Client: The target is a thioredoxin family protein from Mesonia: MRLVDIKQKIDKGQPLLFYFSGKQCSVCHSLKPKIRAAVTENFPKMEFLEIAAEMHPEIAAHFQVFQVPCLLVFLNQKEYIRKGGNVSVHVFINEVKRLYTLYEQMKSD

The starting nanobody is: QVQLQESGGGLVQAGGSLRLSCAASGYTFSDYSSAWYRQAPGKEREFVAAISSGGSTYYADSVKGRFTISRDNAKNTVYLQMNSLKPEDTAVYYCAAWRYWTFSTDAYWGQGTQVTVSS

Modelled complex:
Amino acid sequence: MRLVDIKQKIDKGQPLLFYFSGKQCSVCHSLKPKIRAAVTENFPKMEFLEIAAEMHPEIAAHFQVFQVPCLLVFLNQKEYIRKGGNVSVHVFINEVKRLYTLYEQMKSD
Amino acid sequence: QVQLQESGGGLVQAGGSLRLSCAASGYTFSDYSSAWYRQAPGKEREFVAAISSGGSTYYADSVKGRFTISRDNAKNTVYLQMNSLKPEDTAVYYCAAWRYWTFSTDAYWGQGTQVTVSS
């Protein structure tokens, strides 16, 4: 997946979660299934996209992602959440819920 | 510990060229990815160009064909050759270096070098 493809997805305005991971990042591998499951359960319109940061330095540099894991949440074409390092799944999901609910309300009005 | 120092900025007329350097000290630079960013007054810092540790290069659309990023691992230095400069290229240019092998490590940044392009 190229940077232009990522930009096009953002431009569509649908909810997106970018999950930046690394090959030698054991925390990334253990966290990924927990985040993916929580997104599937709580945010049906949100697309989950994993980005292997070492394989896509252009994407990582563009978004200034300098460590992994790093989770970026886009709503309505804008980055609203950026979490890196030690991520609490429960706290992160609650933050996303607040914004996702507002996004859904704005669309239905 | 790792220190980055930019140089090569200055005042240049539109259509001119500048070459920026980012010299690293304290560490071997070859294991790092590096990028140039720029920030104009009142604007957010934006991506300009990146070079991976393996030498692959990437450019923002606004600079493709005009700017070239390169590295010299023997000198621990990353360069940005800027040709066909435009007034909108006026900004402070920052270099950054990072690697993903230490997940708790953020990027290293230089202090910036001013580039001013007059019309």
């Amino acid at each position: 997946m190229r940077l232009v493809d990522i930009k096009q997805k953002i431009d569509k305005g649908q909810p997106l979660l970018f999950y930046f991971s690394g090959k030698q990042c054991s925390v990334c591998h253990s966290l990924k299934p927990k985040i993916r499951a929580a997104v599937t359960e709580n945010f049906p319109k949100m697309e989950f996209l994993e980005i292997a940061a070492e394989m896509h330095p252009e994407i990582a540099a563009h978004f200034q992602v300098f460590q992994v894991p790093c989770l970026l949440v886009f709503l309505n074409q804008k980055e609203y959440i950026r979490k890196g390092g030690n991520v609490s799944v429960h706290v992160f999901i609650n933050e996303v819920k607040r914004l996702y609910t507002l996004y859904e309300q704005m669309k239905s009005d | 510990q790792v220190q980055l120092q930019e140089s090569g900025g200055g005042l240049v007329q539109a259509g001119g060229s500048l070459r920026l350097s980012c010299a690293a000290s304290g560490y071997t630079f070859s294991d790092y990815s590096s990028a140039w960013y720029r920030q104009a007054p009142g604007k957010e810092r934006e991506f300009v160009a990146a070079i991976s540790s393996g030498g692959s290069t990437y450019y923002a659309d606004s600079v493709k064909g005009r700017f070239t990023i390169s590295r010299d691992n023997a000198k621990n230095t990353v360069y940005l050759q800027m040709n066909s400069l435009k007034p909108e290229d006026t900004a402070v240019y920052y270099c950054a270096a990072w690697r993903y092998w230490t997940f708790s490590t953020d990027a290293y940044w230089g202090q910036g070098t001013q580039v001013t392009v007059s019309s």

Consultant: All structures and binding outcomes here are predictions from modeled complexes, not measurements.

Client: Numbering each chain sequentially, is binding better after changing the binder's serine 104 to glycine and threonine 105 to serine, in CDR3?

Consultant: Better, the predictions say, so this becomes the current lead. Both positions only graze the target before and after. However, binder Phe103 gains packing against target Val27 and Asn86, while binder Tyr100 loses target Gln67 and Val68. The smaller residues may let the loop settle differently.

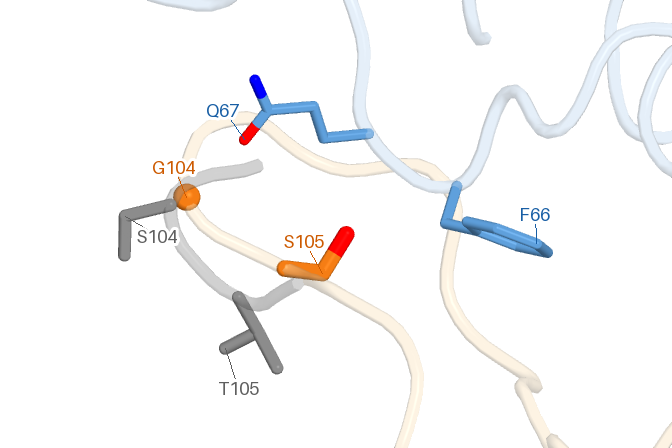
Serine 104 to glycine and threonine 105 to serine, with old side chains gray, new ones orange, and target Phe66 and Gln67 blue. Dashes in these pictures mark polar contacts in a single prediction; the text goes by what most predictions agree on, which may be fewer bonds.

Client: Could tyrosine 58 to lysine in CDR2, with phenylalanine 103 to leucine in CDR3, cost the binder some grip?

Consultant: Yes, the predicted grip loosens greatly. Tyr58 rests against target Glu58, and Phe103 against target Val27, Pro69, Gly85 and Asn86. The mutant has no reliable placement, and losing either ring could be responsible.

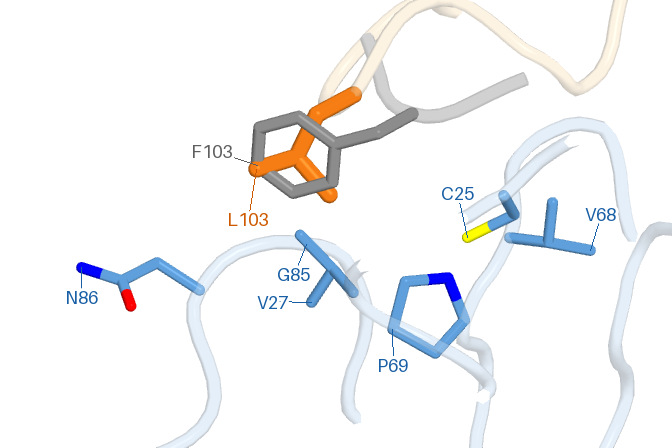
Phenylalanine 103 to leucine, near target Val27, Pro69, Gly85 and Asn86.

Client: Is tryptophan 98 to isoleucine, in CDR3, better, worse or the same as the current lead?

Consultant: Far worse, as modeled. Trp98 lies against target Ala61 and Phe66, and with isoleucine no convincing complex forms. The smaller side chain probably cannot replace that broad ring.

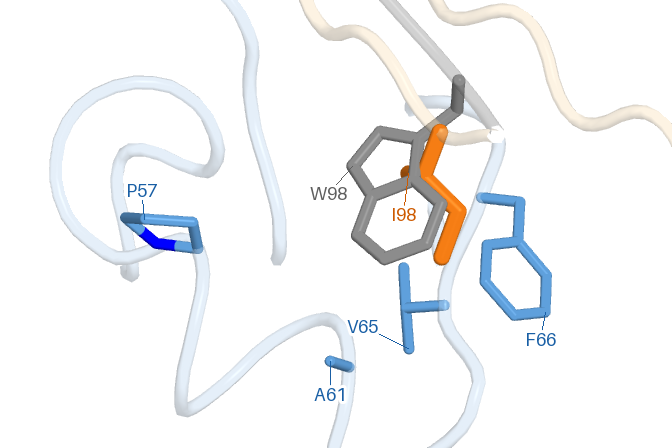
Tryptophan 98 to isoleucine, overlaid on the earlier pose, with target Ala61 and Phe66.

Client: Would alanine 107 to threonine, in CDR3, be worth keeping?

Consultant: No, predicted binding declines. Threonine keeps alanine's contact with target Phe66 and adds a hydrogen bond to its backbone, so the contacts don't explain the loss.

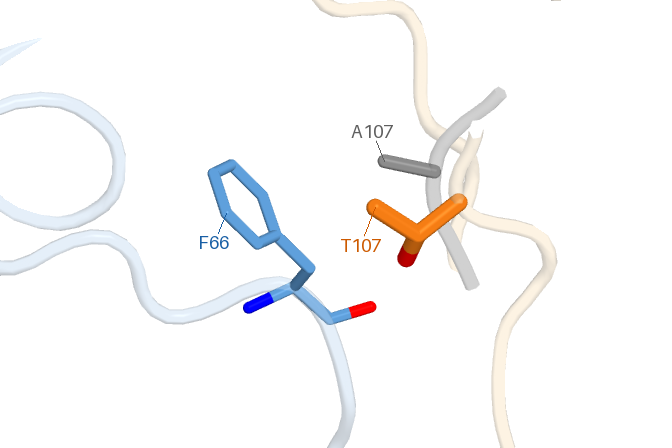
Alanine 107 to threonine, beside target Phe66.

Client: Is binding better after phenylalanine 103 to serine and aspartate 106 to serine, both in CDR3?

Consultant: No, it's predicted to be worse. Ser103 gives up the ring's contacts around target Val27 and Pro69, while position 106 stays peripheral. Lost nonpolar packing is the likelier cause, though the edits aren't separated.

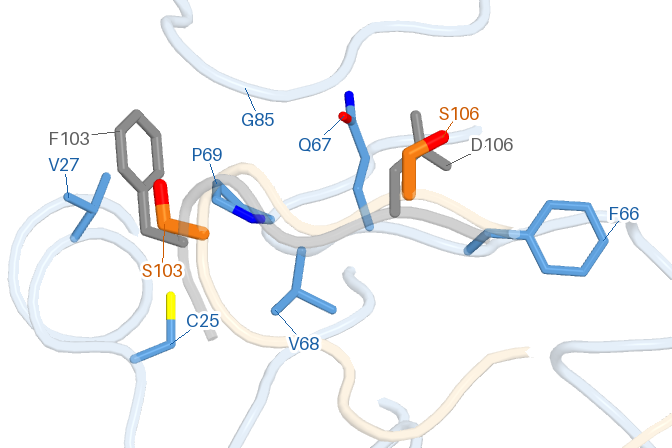
Phenylalanine 103 and aspartate 106 to serine, near target Val27, Phe66 and Pro69.

Client: Could threonine 102 to arginine and serine 105 to aspartate, in the same loop, loosen the grip?

Consultant: No, the modeled grip stays about the same, and the current lead stands. Position 102 loses a faint touch on target Val68, and 105 remains marginal. Binder Tyr100 picks up target Glu54, Gln67 and Val68 without evident benefit.

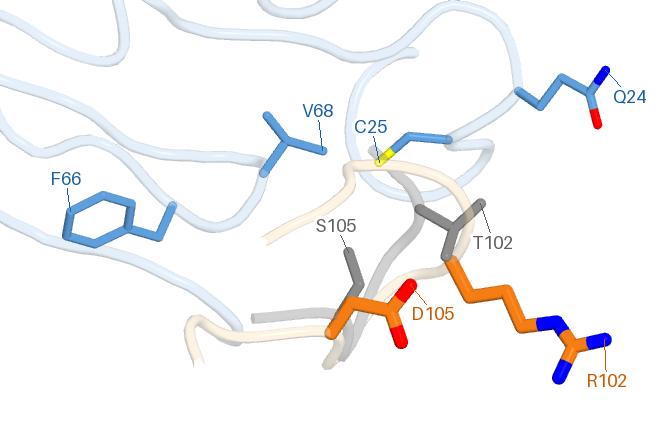
Threonine 102 to arginine and serine 105 to aspartate, near target Cys25, Phe66 and Val68.

Client: How does tyrosine 100 to proline with tryptophan 101 to glycine, also in CDR3, compare?

Consultant: Better in the predictions, making it the current lead. Tyr100 has no stable contact beforehand, whereas Pro100 meets target Glu54. Gly101 only skims the surface, giving up tryptophan's packing on target Ala53, Ala60, Phe66 and Val68, and binder Phe103 loses target Asn86. Contacts alone don't explain the gain; rigid proline beside flexible glycine may suit the loop's shape.

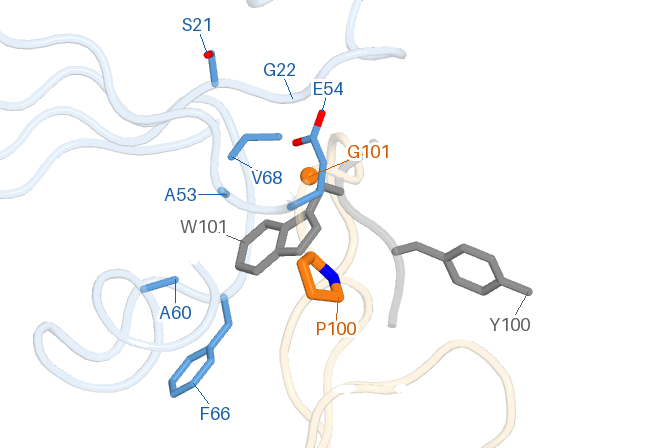
Tyrosine 100 to proline and tryptophan 101 to glycine, near target Ala53, Glu54, Phe66 and Val68.

Client: Would arginine 99 to alanine with phenylalanine 103 to tyrosine be worth adopting?

Consultant: No, predicted binding falls sharply. In CDR3, Arg99 only brushes target Phe66, while Phe103 nestles against target Cys25, Val27, Pro69 and Gly85. The mutant finds no dependable position. That largely nonpolar patch may not accommodate a hydroxyl, or arginine may support the loop.

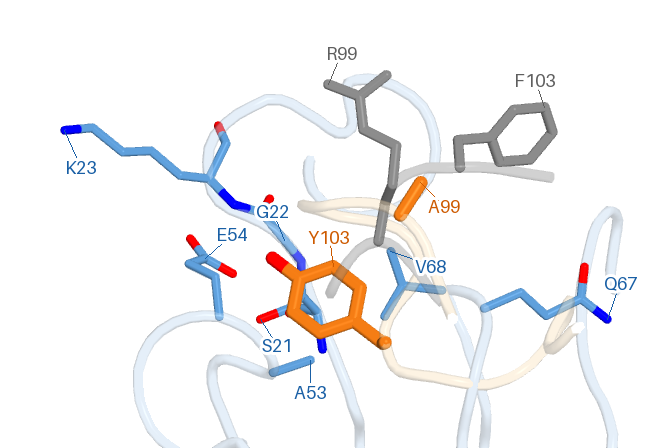
Arginine 99 to alanine and phenylalanine 103 to tyrosine, overlaid on the earlier pose, with target Glu54, Gln67 and Val68.

Client: Is binding better after alanine 50 to leucine, in CDR2?

Consultant: Better, yes, as computed, and the edit joins the current lead. Alanine hardly reaches target Ala61, while leucine presses against both it and Pro57. Binder Ser52 also gains contact with that proline. The longer nonpolar side chain probably fills space beside the target helix.

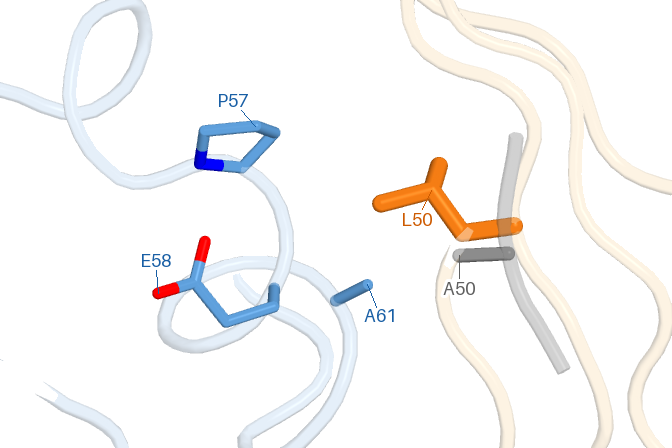
Alanine 50 to leucine, beside target Pro57, Glu58 and Ala61.

Client: Could glycine 104 to leucine cost some grip?

Consultant: Yes, a large loss is predicted. Gly104 only grazes target Gln67 and Val68, yet the mutant cannot be placed with confidence. Those light contacts don't account for it; leucine may disturb the loop.

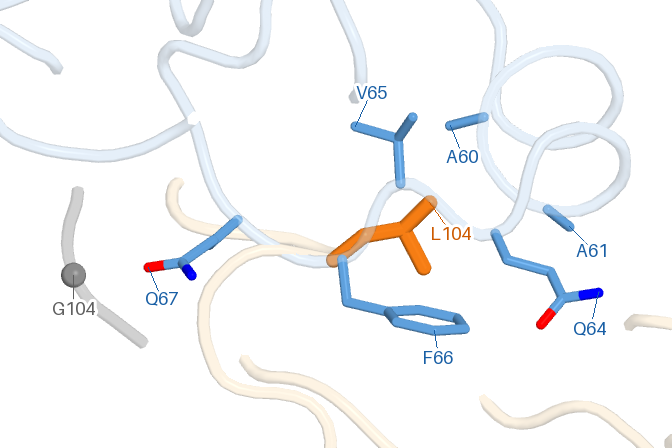
Glycine 104 to leucine, overlaid on the earlier pose, with target Phe66 and Gln67.

Client: Is proline 100 to arginine with glycine 101 to serine better, worse or the same?

Consultant: Worse, by prediction. Arg100 loses proline's contact with target Glu54, and Ser101 stays marginal. Binder Thr102 gains target Cys25, but binder Leu50 and Trp98 lose target Ala61, and binder Ser52 loses target Pro57. The loop change seems to unsettle packing along the helix.

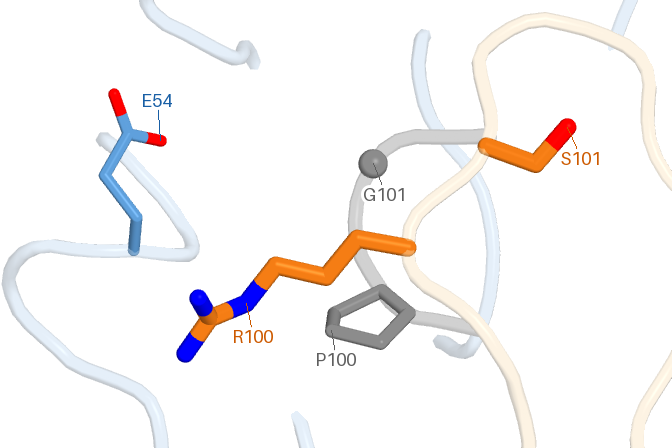
Proline 100 to arginine and glycine 101 to serine, with the old binder overlaid on the new pose near target Glu54.

Client: If alanine 107 to isoleucine were adopted, would it be worth keeping?

Consultant: No, binding is expected to decline. Isoleucine still meets target Phe66, but the backbone hydrogen bond between binder Thr102 and target Val68 disappears. Since threonine also does worse, larger branched side chains may fit poorly here.

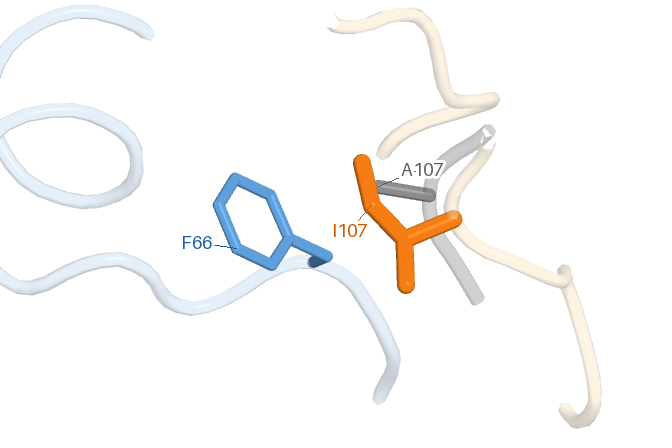
Alanine 107 to isoleucine, beside target Phe66.

Client: Is binding better after glycine 104 to arginine and aspartate 106 to leucine?

Consultant: Not better; it's predicted to be about unchanged, so the current lead stays. Arg104 skims target Gln67 and Val68 as glycine does, plus Asn86. Leu106 makes no lasting contact, and binder Phe103 loses target Gly85. In this pairing, at least, glycine isn't essential.

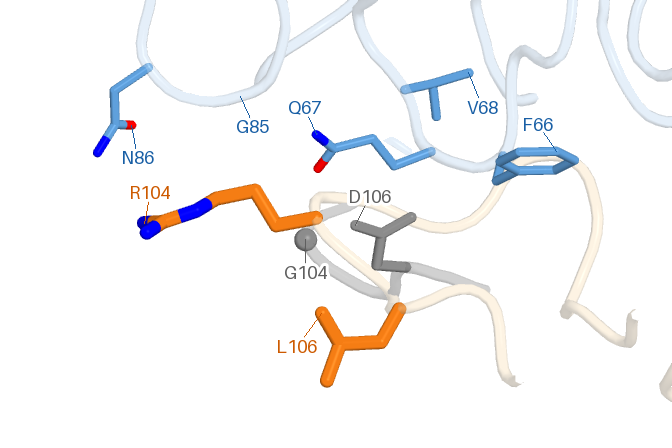
Glycine 104 to arginine and aspartate 106 to leucine, near target Gln67, Val68 and Asn86.

Client: Could glycine 104 to tyrosine weaken the hold?

Consultant: Yes, the modeled hold weakens. Tyrosine loses even glycine's light touch on target Gln67 and Val68. Size alone seems an unlikely reason, given the arginine mutant; this position may disfavor bulky hydrophobic groups.

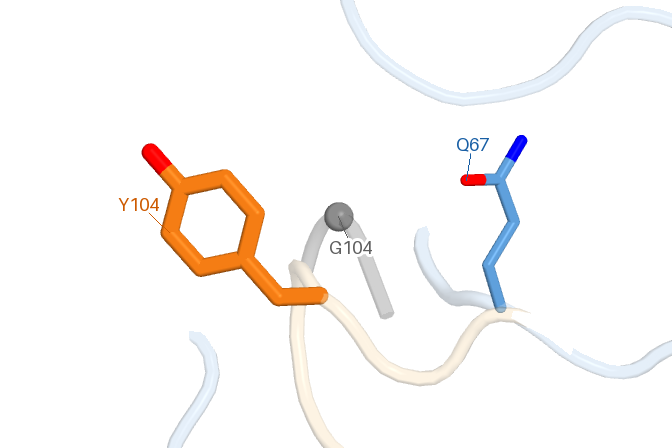
Glycine 104 to tyrosine, near target Gln67.

Client: How does tryptophan 98 to glycine with phenylalanine 103 to serine compare with the current lead?

Consultant: Far worse, the predictions indicate. Gly98 loses target Ala61 and Phe66, and Ser103 retains only target Cys25. Binder Ser52 also loses target Pro57, although binder Pro100 gains target Ala53. Removing both rings probably strips away too much nonpolar packing.

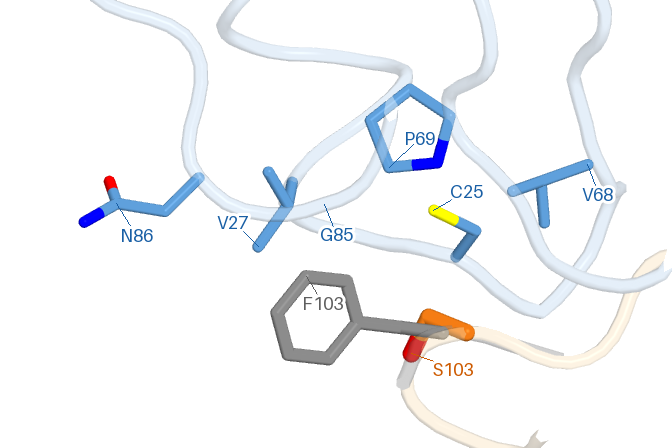
Phenylalanine 103 to serine, near target Cys25, Val27, Pro69 and Gly85.

Client: Would leucine 50 to glutamate with phenylalanine 103 to valine be worth keeping?

Consultant: No, computed binding drops steeply, with no trustworthy bound arrangement. Glutamate would bring charge to leucine's place against target Pro57 and Ala61, and valine is probably too short to span phenylalanine's patch. Either could contribute.

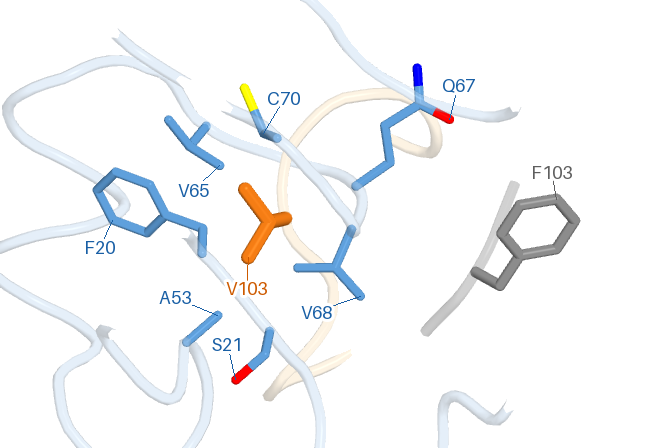
Phenylalanine 103 to valine, overlaid on the earlier pose, with target Val65, Gln67 and Val68.

Client: Which design is best overall?

Consultant: The current lead, carrying Leu50, Pro100, Gly101, Gly104 and Ser105. Its interface is confidently modeled, and it is predicted to bind far better than the start: QVQLQESGGGLVQAGGSLRLSCAASGYTFSDYSSAWYRQAPGKEREFVALISSGGSTYYADSVKGRFTISRDNAKNTVYLQMNSLKPEDTAVYYCAAWRPGTFGSDAYWGQGTQVTVSS

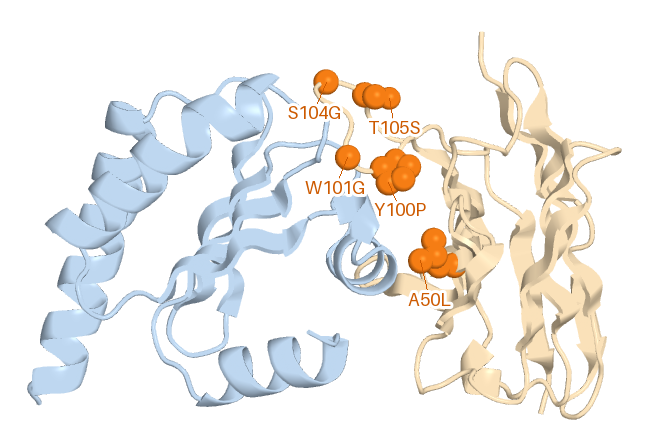
The final complex, with the target pale blue, the binder pale orange, and side chains that differ from the start as orange spheres.

Client: What does this target want from a binder?

Consultant: The predictions favor nonpolar packing in three areas. Along the target helix from Pro57 to His62, they favor the binder's leucine at 50, alongside Phe47, Ser52 and Tyr58. Around target Phe66, they favor a broad tryptophan at 98 and a small alanine at 107. Against target Cys25, Val27, Pro69 and Gly85, they favor phenylalanine at 103, though every replacement there comes with another edit.

In the binder framework, Tyr37 and Trp109 also meet target Phe66. Hydrogen bonds link Tyr37 to the target's Ala61 backbone and binder Arg45 to target Gln64, though no mutant tests these positions. CDR3 fares best with Pro100 paired with Gly101 and Gly104 with Ser105, while its Thr102 bonds backbone to backbone with target Val68.

The predictions argue against removing the binder's rings at 98 and 103, branched side chains at 107, leucine or tyrosine at 104, and possibly charge at 50.